How does a binder grip a surface where a small hydrophobic patch lies among charged side chains? It must cover the patch while giving the nearby charges partners or access to water. This is the problem posed by a largely helical site on DNA damage-inducible protein 1 from Saccharomyces cerevisiae.

Target: MRGSHHHHHHGSDLTISNELTGEIYGPIEVSEDMALTDLIALLQADCGFDKTKHDLYYNMDILDSNRTQSLKELGLKTDDLLLIRGKISNSKLN

Starting nanobody: QVQLQESGGGLVQPGGSLRLSCTASESIPRVLISGWYRQISGKERELVARIFDADGDTDYSDSVKGRFTITRDNTKNTVYLQMNSLKRGDTAVYYCNAKVYYGGTVEDIWGQGTQVTVSS

Computed backbone of the complex, before any changes:
């Protein structure tokens, strides 16, 4: 907004770790007003996230694709880590 | 400068169909979500349908589920809204939208709108 880098003053950097493959992505620039659905779309494009096979974790909690929550509402901060893990097997749950 | 242009609006009877098209003036890098919104006279703009560019997943408002279908043709830089079983309550200005990632932010690009009028 102001000068060459002022449009980043609201930004946060995230690190994404895929625990299935060992791949680490980041820093991924995001903003606090980004909706979770926007973040999920970004991770699908950049980090190989697959909604049918993976869950996304923050602070030991699975992040749902809740469209009403922003990253600010989730409490994400710069340099936070998100984890991509495989979905729990149905046979194990039963 | 990228522009979105809607077409396909018009006057239709209840129960009729229309197909809206939204064409980008050039390929837009980093589109995350494409969608259609509408503004019913006297109300705020509301989501109608969206499509996620990476996997093609779609969402619809409850008022249009089963009647409207959003699709995308990346070879033509075009997003479509097929509107079937139209009702008088669907009368609105329809806007297409693209949510574009610009390193740290997601920005909306809007079309100018196309009028859909459902009247007997």
């Amino acid at each position: 907004m102001r000068g060459s880098h002022h449009h980043h003053h609201h930004g946060s950097d995230l690190t994404i770790s895929n625990e299935l493959t060992g791949e680490i992505y980041g820093p991924i620039e995001v903003s606090e007003d980004m909706a979770l659905t926007d973040l999920i779309a970004l991770l699908q494009a950049d980090c190989g996230f697959d909604k049918t096979k993976h869950d996304l974790y923050y602070n030991m909690d699975i992040l749902d694709s809740n469209r009403t929550q922003s990253l600010k509402e989730l409490g994400l901060k710069t340099d936070d880590l998100l984890l991509i893990r495989g979905k729990i097997s149905n046979s194990k749950l039963n | 400068q990228v522009q979105l242009q809607e077409s396909g609006g018009g006057l239709v009877q209840p129960g009729g169909s229309l197909r809206l098209s939204c064409t980008a003036s050039e390929s837009i890098p980093r589109v995350l979500i494409s969608g259609w919104y509408r503004q019913i006279s006297g109300k705020e703009r509301e989501l109608v349908a969206r499509i996620f560019d990476a996997d093609g997943d779609t969402d619809y408002s409850d008022s249009v589920k089963g009647r409207f279908t959003i699709t995308r043709d990346n070879t033509k830089n075009t997003v479509y809204l097929q509107m079937n079983s139209l009702k008088r309550g669907d009368t609105a200005v329809y806007y297409c939208n693209a949510k574009v990632y610009y390193g740290g932010t997601v920005e909306d690009i809007w079309g100018q709108g196309t009028q859909v009028t459902v009247s007997s």

Every structure, gain, loss and tie described here is a computational estimate rather than a measurement. Numbering is sequential along each chain, and all mutations are in the binder.

The target's Ala41 and Leu42 lie between acidic Asp38 and Asp46, with Gln44 and Lys51 nearby. The starting nanobody, our first lead, meets this site with all three binding loops, CDR1, CDR2 and CDR3.

## Mutant 1

Q: Would tyrosine 101 to histidine, glycine 103 to lysine and glycine 104 to tyrosine hurt binding?

A: Yes, they are predicted to hurt. In the current lead's CDR3, Tyr101 and Gly104 hydrogen-bond to the target backbone at Glu29 and Ser31. The mutant cannot be placed reliably, perhaps because this close fit is disturbed.

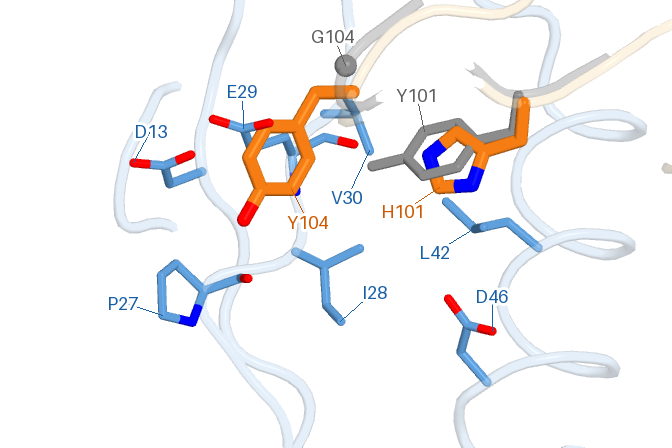
Glycine 104 to tyrosine and tyrosine 101 to histidine (old gray, new orange), overlaid on the lead's pose near target Glu29 and Leu42 (blue). These views use one predicted model apiece and draw its polar contacts as dashes; the discussion ignores those that don't recur across predictions.

## Mutant 2

Q: What is the expected effect of arginine 30 to phenylalanine, aspartate 59 to tyrosine and glycine 104 to leucine?

A: Binding is expected to diminish. No dependable pose emerges, but phenylalanine cannot replace the salt bridge from CDR1's Arg30 to target Asp46.

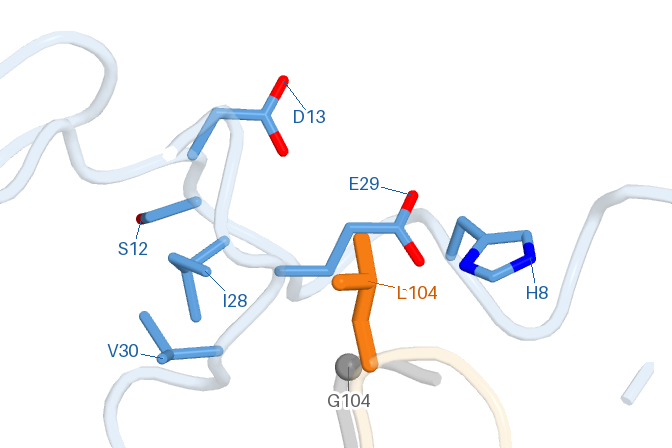
Glycine 104 to leucine, overlaid near target Glu29 and Val30.

## Mutant 3

Q: Do leucine 32 to valine, isoleucine 33 to methionine and aspartate 57 to serine help or hurt?

A: They are predicted to hurt. Both original CDR1 residues rest against target Ala41, while CDR2's Asp57 pairs with target Lys51. Packing and charge pairing may both suffer, though the new contacts are uncertain.

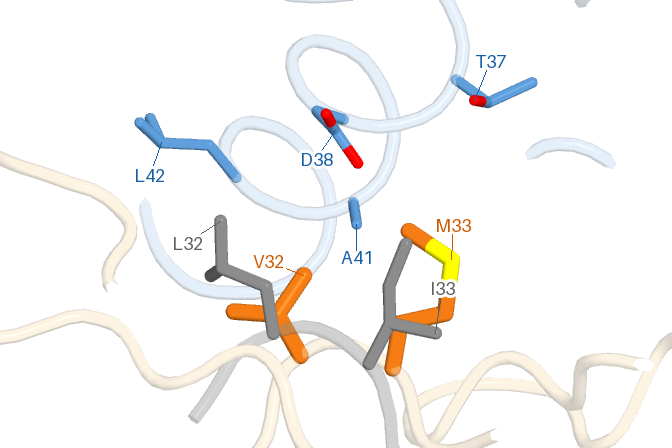
Leucine 32 to valine and isoleucine 33 to methionine, near target Ala41 and Leu42.

## Mutant 4

Q: What happens with phenylalanine 52 to serine, aspartate 55 to lysine and aspartate 57 to glutamate?

A: Predicted binding deteriorates. The pose is unresolved, but CDR2 gives up a ring that covers target Ala41 and an aspartate that hydrogen-bonds to target Gln44.

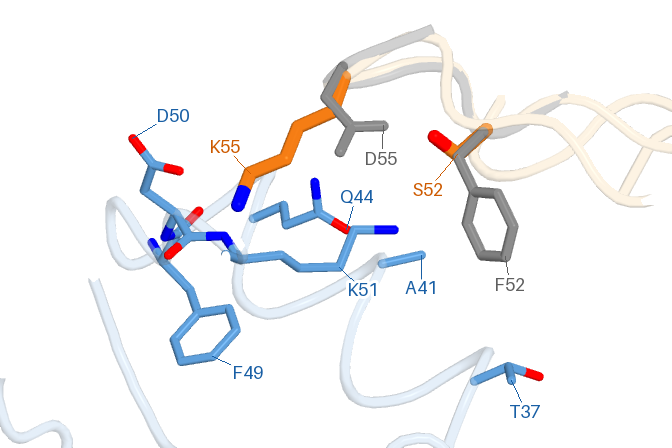
Aspartate 55 to lysine and phenylalanine 52 to serine, overlaid near target Ala41, Gln44 and Lys51.

## Mutant 5

Q: Do arginine 50 to phenylalanine, aspartate 55 to phenylalanine and glycine 103 to proline strengthen binding?

A: No, modelled binding weakens. Phenylalanine cannot keep binder Asp55's hydrogen bond to target Gln44, and proline may constrain CDR3, although no reliable structure confirms this.

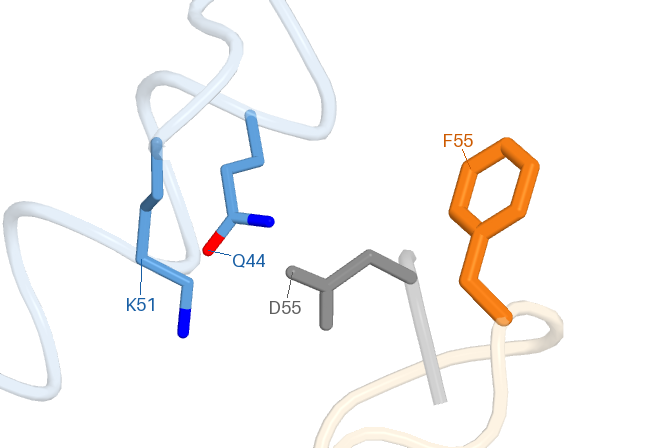
Aspartate 55 to phenylalanine, overlaid near target Gln44 and Lys51.

## Mutant 6

Q: Would aspartate 57 to tyrosine, aspartate 59 to asparagine and glycine 103 to phenylalanine hurt binding?

A: Yes, a loss is predicted. The mutant's placement is unclear. Of the three original residues, only Asp57 makes a firm contact, so losing its salt bridge to target Lys51 is a plausible cause.

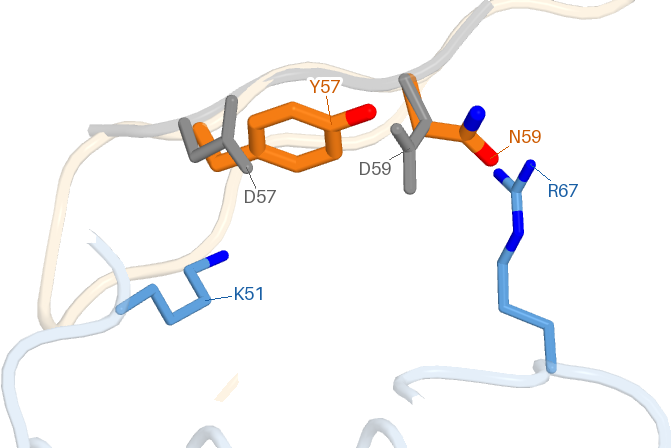
Aspartate 57 to tyrosine and aspartate 59 to asparagine, overlaid near target Lys51 and Arg67.

## Mutant 7

Q: What is the expected effect of lysine 99 to arginine?

A: It is expected to enhance binding. CDR3's Lys99 only grazes target Asp38, whereas arginine lies against it and forms a salt bridge, probably helped by its longer reach and broad charged tip. Binder Ile33 also gains contact with target Thr37. This mutant becomes the current lead.

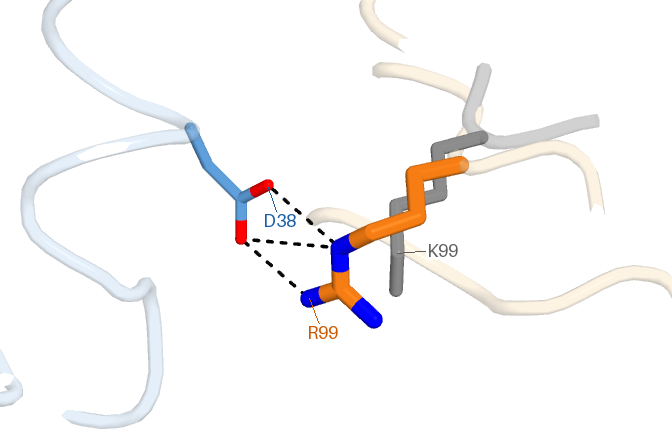
Lysine 99 to arginine, beside target Asp38.

## Mutant 8

Q: Do isoleucine 33 to valine, phenylalanine 52 to proline and glycine 104 to valine help or hurt?

A: They hurt predicted binding badly. No trustworthy pose is found. Two side chains covering target Ala41 shrink, and valine may crowd the backbone contact between binder position 104 and target Ser31.

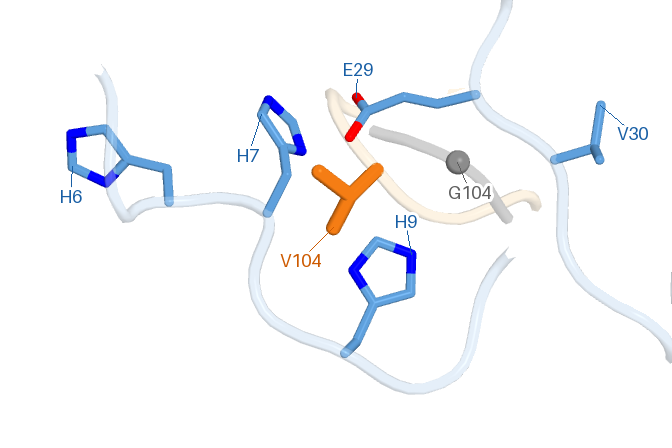
Glycine 104 to valine, overlaid near target Glu29 and Val30.

## Mutant 9

Q: What happens when the binder carries alanine 54 to valine?

A: Computed binding deteriorates sharply. CDR2's Ala54 sits against target Gln44, but the mutant has no reliable pose, so contacts do not explain the drop.

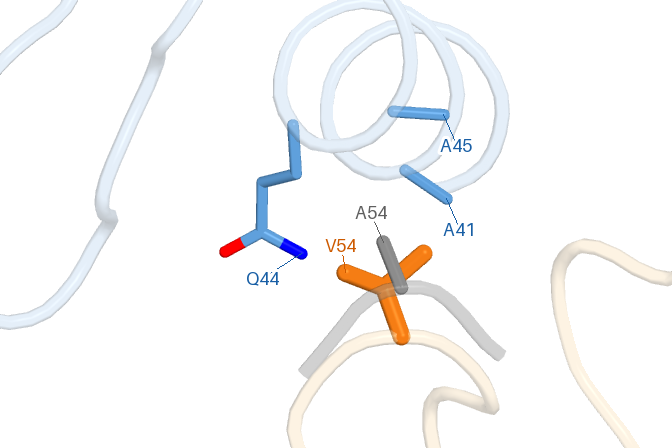
Alanine 54 to valine, near target Ala41, Gln44 and Ala45.

## Mutant 10

Q: Do aspartate 53 to asparagine, alanine 54 to valine and glycine 103 to arginine strengthen binding?

A: Yes, predicted binding strengthens. Binder Val54 now reaches target Ala45 as well as Gln44, though binder Arg99 loses its packing against target Asp38. Binder Asn53 makes no lasting contact, and Arg103 only brushes target Glu29.

Valine alone fares badly, so its companions evidently matter, perhaps by making the binder more positive near an acidic surface. All three mutations enter the current lead.

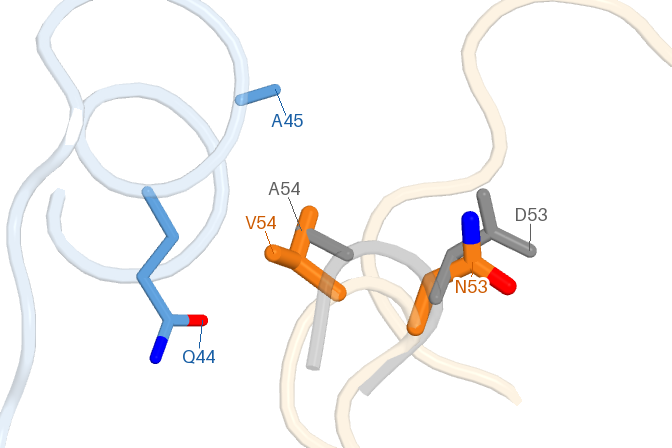
Alanine 54 to valine and aspartate 53 to asparagine, near target Gln44 and Ala45.

## Mutant 11

Q: Would glutamate 107 to tyrosine hurt binding?

A: No, it is predicted to have no real effect. Neither side chain at this CDR3 position engages the target steadily. Binder Arg99 regains its packing against target Asp38, but the mutant is not kept.

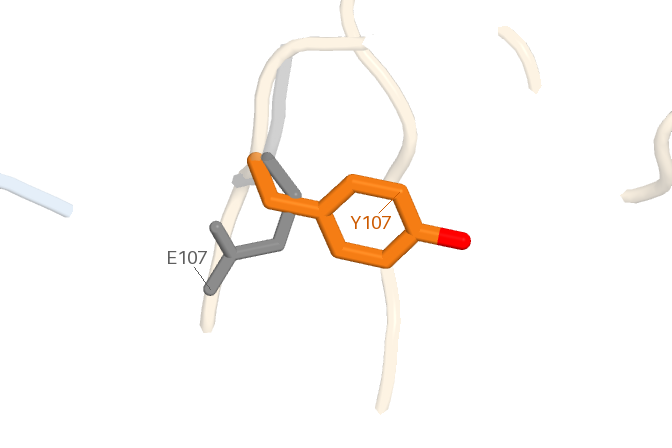
Glutamate 107 to tyrosine, with no target residue close enough to draw.

## Mutant 12

Q: What should we expect from arginine 50 to serine, threonine 105 to serine and glutamate 107 to tyrosine?

A: Binding is expected to improve, though the contacts do not show why. Binder position 50 gives up its contact with target Thr37, position 105 still skims target Ser31, and Tyr107 finds no steady partner. This becomes the current lead.

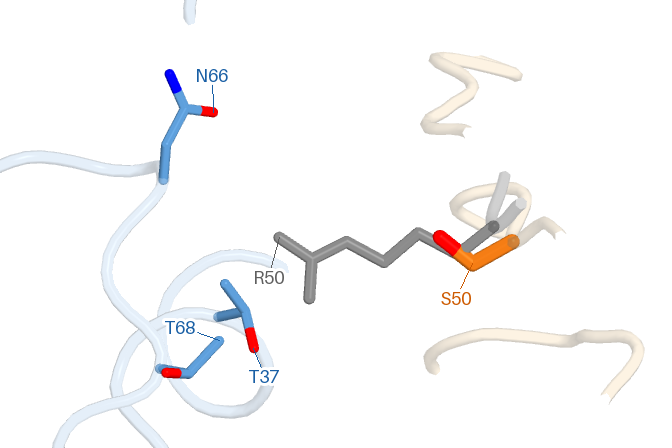
Arginine 50 to serine, near target Thr37, Asn66 and Thr68.

## Mutant 13

Q: Do aspartate 55 to arginine, aspartate 57 to glycine and valine 106 to serine help or hurt?

A: They are predicted to hurt greatly. In the current lead, both aspartates pair with target Lys51, and Val106 lies against target Met34 and Asp38. The new pose is uncertain, but arginine could repel that lysine, and serine offers less hydrophobic surface.

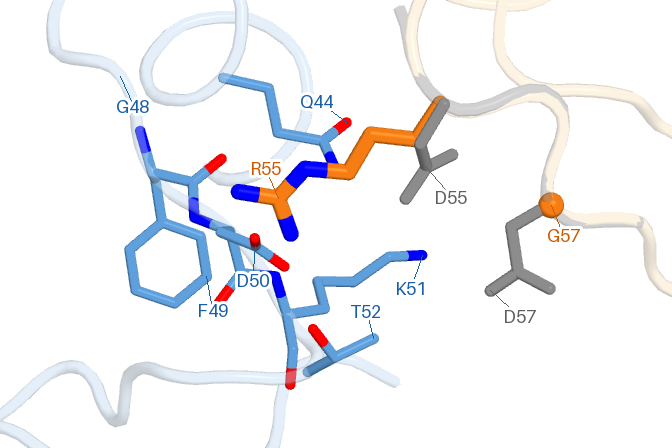
Aspartate 55 to arginine and aspartate 57 to glycine, overlaid near target Gln44 and Lys51.

## Mutant 14

Q: What happens with arginine 99 to threonine, arginine 103 to valine and serine 105 to lysine?

A: Modelled binding falls steeply. No clear pose results, but losing binder Arg99's salt bridge to target Asp38 is a likely contributor, since the other two positions make only glancing contacts.

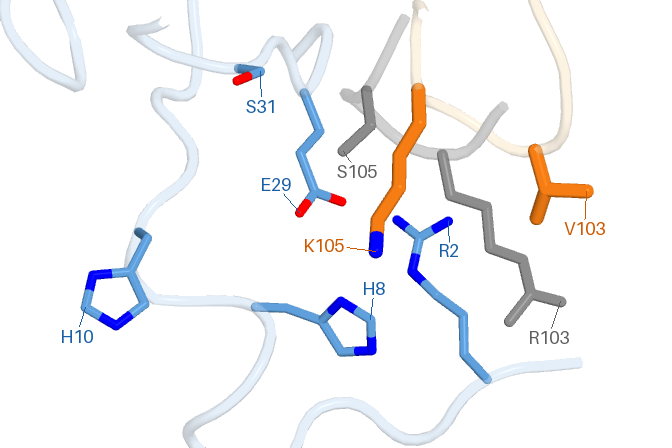
Serine 105 to lysine and arginine 103 to valine, near target Glu29 and Ser31.

## Mutant 15

Q: Do arginine 99 to leucine, tyrosine 101 to tryptophan and glycine 104 to alanine strengthen binding?

A: No, predicted binding gets much weaker. Leucine cannot form a salt bridge with target Asp38, and tryptophan may fit poorly against target Met34 and Leu42. Without a dependable pose, these explanations remain inferences.

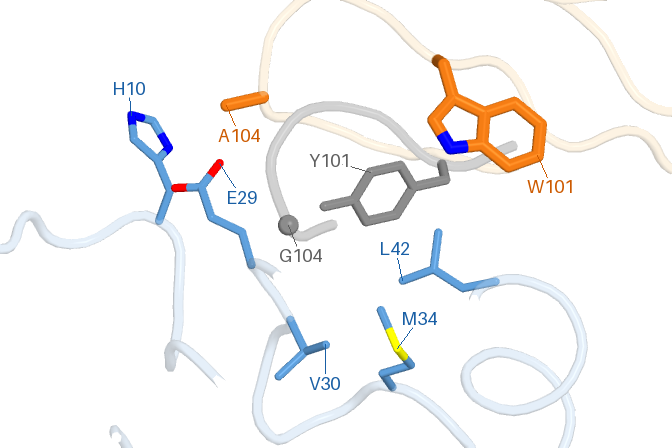
Tyrosine 101 to tryptophan and glycine 104 to alanine, overlaid near target Glu29, Met34 and Leu42.

## Mutant 16

Q: Would arginine 30 to lysine, aspartate 55 to glutamate and arginine 103 to isoleucine hurt binding?

A: Yes, a large loss is predicted. Binder Lys30 keeps the bridge to target Asp46, and Ile103 remains marginal. The longer Glu55 still touches target Gln44 but loses the bonds to it and to target Lys51, and approaches negatively charged target Asp50. That mismatch may explain the loss, even though binder Asp57 picks up a hydrogen bond to target Gln44.

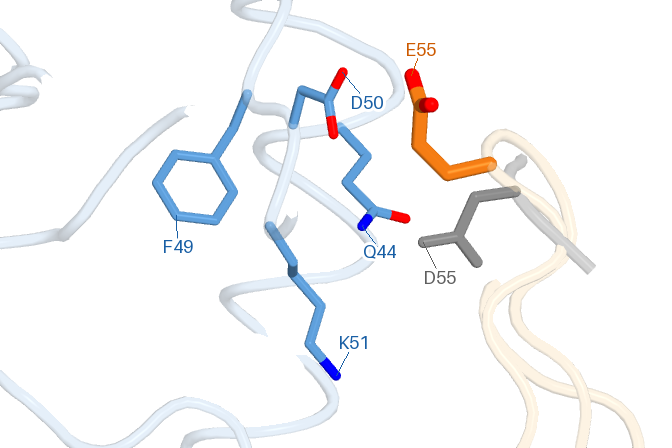
Aspartate 55 to glutamate, near target Gln44, Asp50 and Lys51.

## Mutant 17

Q: What is the expected effect of phenylalanine 52 to tyrosine, valine 54 to phenylalanine and glycine 104 to serine?

A: Binding is expected to diminish greatly, and the contacts explain little. The new rings preserve packing against target Ala41, Gln44 and Ala45. Binder Ser104 meets target Glu29 and keeps the backbone pairing with target Ser31, though a further hydrogen bond to that serine disappears.

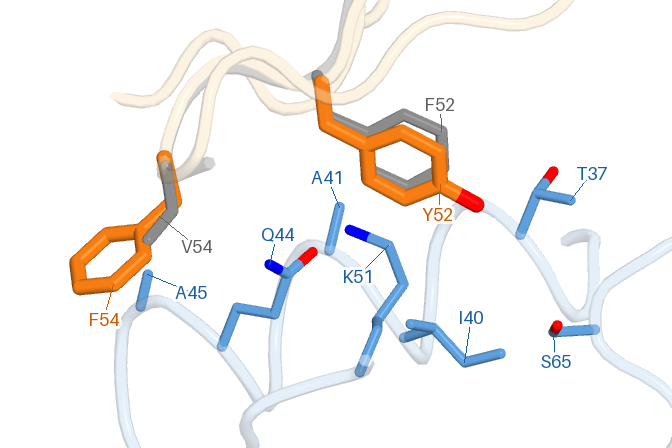
Phenylalanine 52 to tyrosine and valine 54 to phenylalanine, near target Ala41, Gln44 and Ala45.

## Mutant 18

Q: Does isoleucine 33 to serine help or hurt?

A: It hurts predicted binding. CDR1's Ile33 covers target Thr37 and Ala41, while the small, polar serine holds no steady contact. This single mutation suggests that hydrophobic bulk matters here.

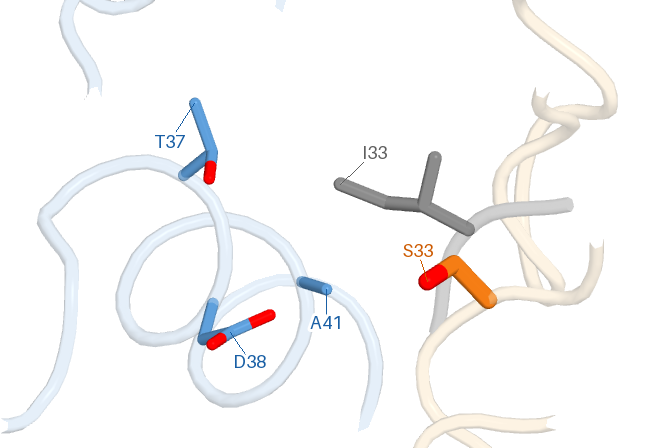
Isoleucine 33 to serine, near target Thr37, Asp38 and Ala41.

## Mutant 19

Q: Do arginine 30 to lysine, aspartate 55 to glycine and tyrosine 101 to glutamine strengthen binding?

A: No, computed binding gets far weaker. Binder Lys30 still pairs with target Asp46, but Gly55 loses the bonds to target Gln44 and Lys51. Binder Gln101 keeps target Glu29 and Leu42 but releases Met34. These losses apparently outweigh new contacts from binder Phe52 to target Ile40 and Gln44, and from binder Val54's backbone to that glutamine.

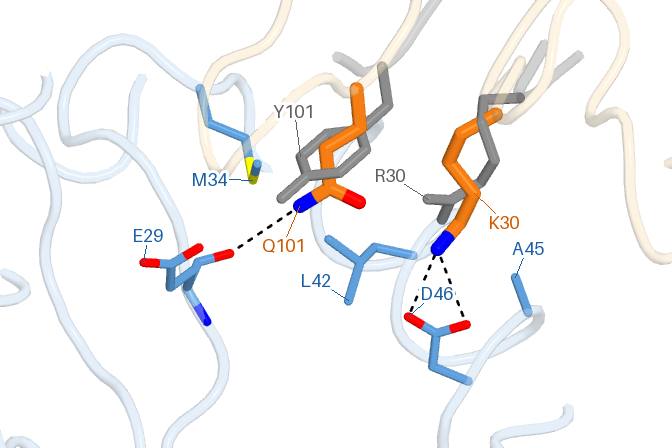
Tyrosine 101 to glutamine and arginine 30 to lysine, near target Glu29, Met34, Leu42 and Asp46.

## What this target wants

The best design is mutant 12, which also carries the mutations of mutants 7 and 10 and is predicted to bind far better than the starting nanobody.

Final sequence: QVQLQESGGGLVQPGGSLRLSCTASESIPRVLISGWYRQISGKERELVASIFNVDGDTDYSDSVKGRFTITRDNTKNTVYLQMNSLKRGDTAVYYCNARVYYRGSVYDIWGQGTQVTVSS

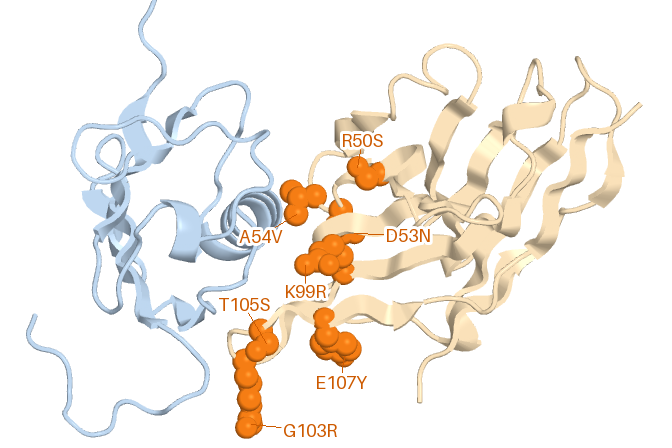
The final complex, with the target pale blue, the binder pale orange and changed side chains as orange spheres.

The predictions favor a hydrophobic centre, with binder Leu32, Ile33 and Phe52 around target Ala41, and binder Tyr101 and Val106 against target Met34. Around it they favor matched charges: binder Arg30 for target Asp46, Arg99 for target Asp38, and the short acids Asp55 and Asp57 for target Lys51. Binder Tyr101 and Gly104 add hydrogen bonds to the target backbone.

Single mutations support arginine over lysine at binder position 99 and isoleucine over serine at 33, while valine at 54 is favored only in company. Combined mutations suggest, less directly, what else to avoid: replacing binder Gly104, lengthening or removing the acids at 55 and 57, and altering the rings at 52 and 101.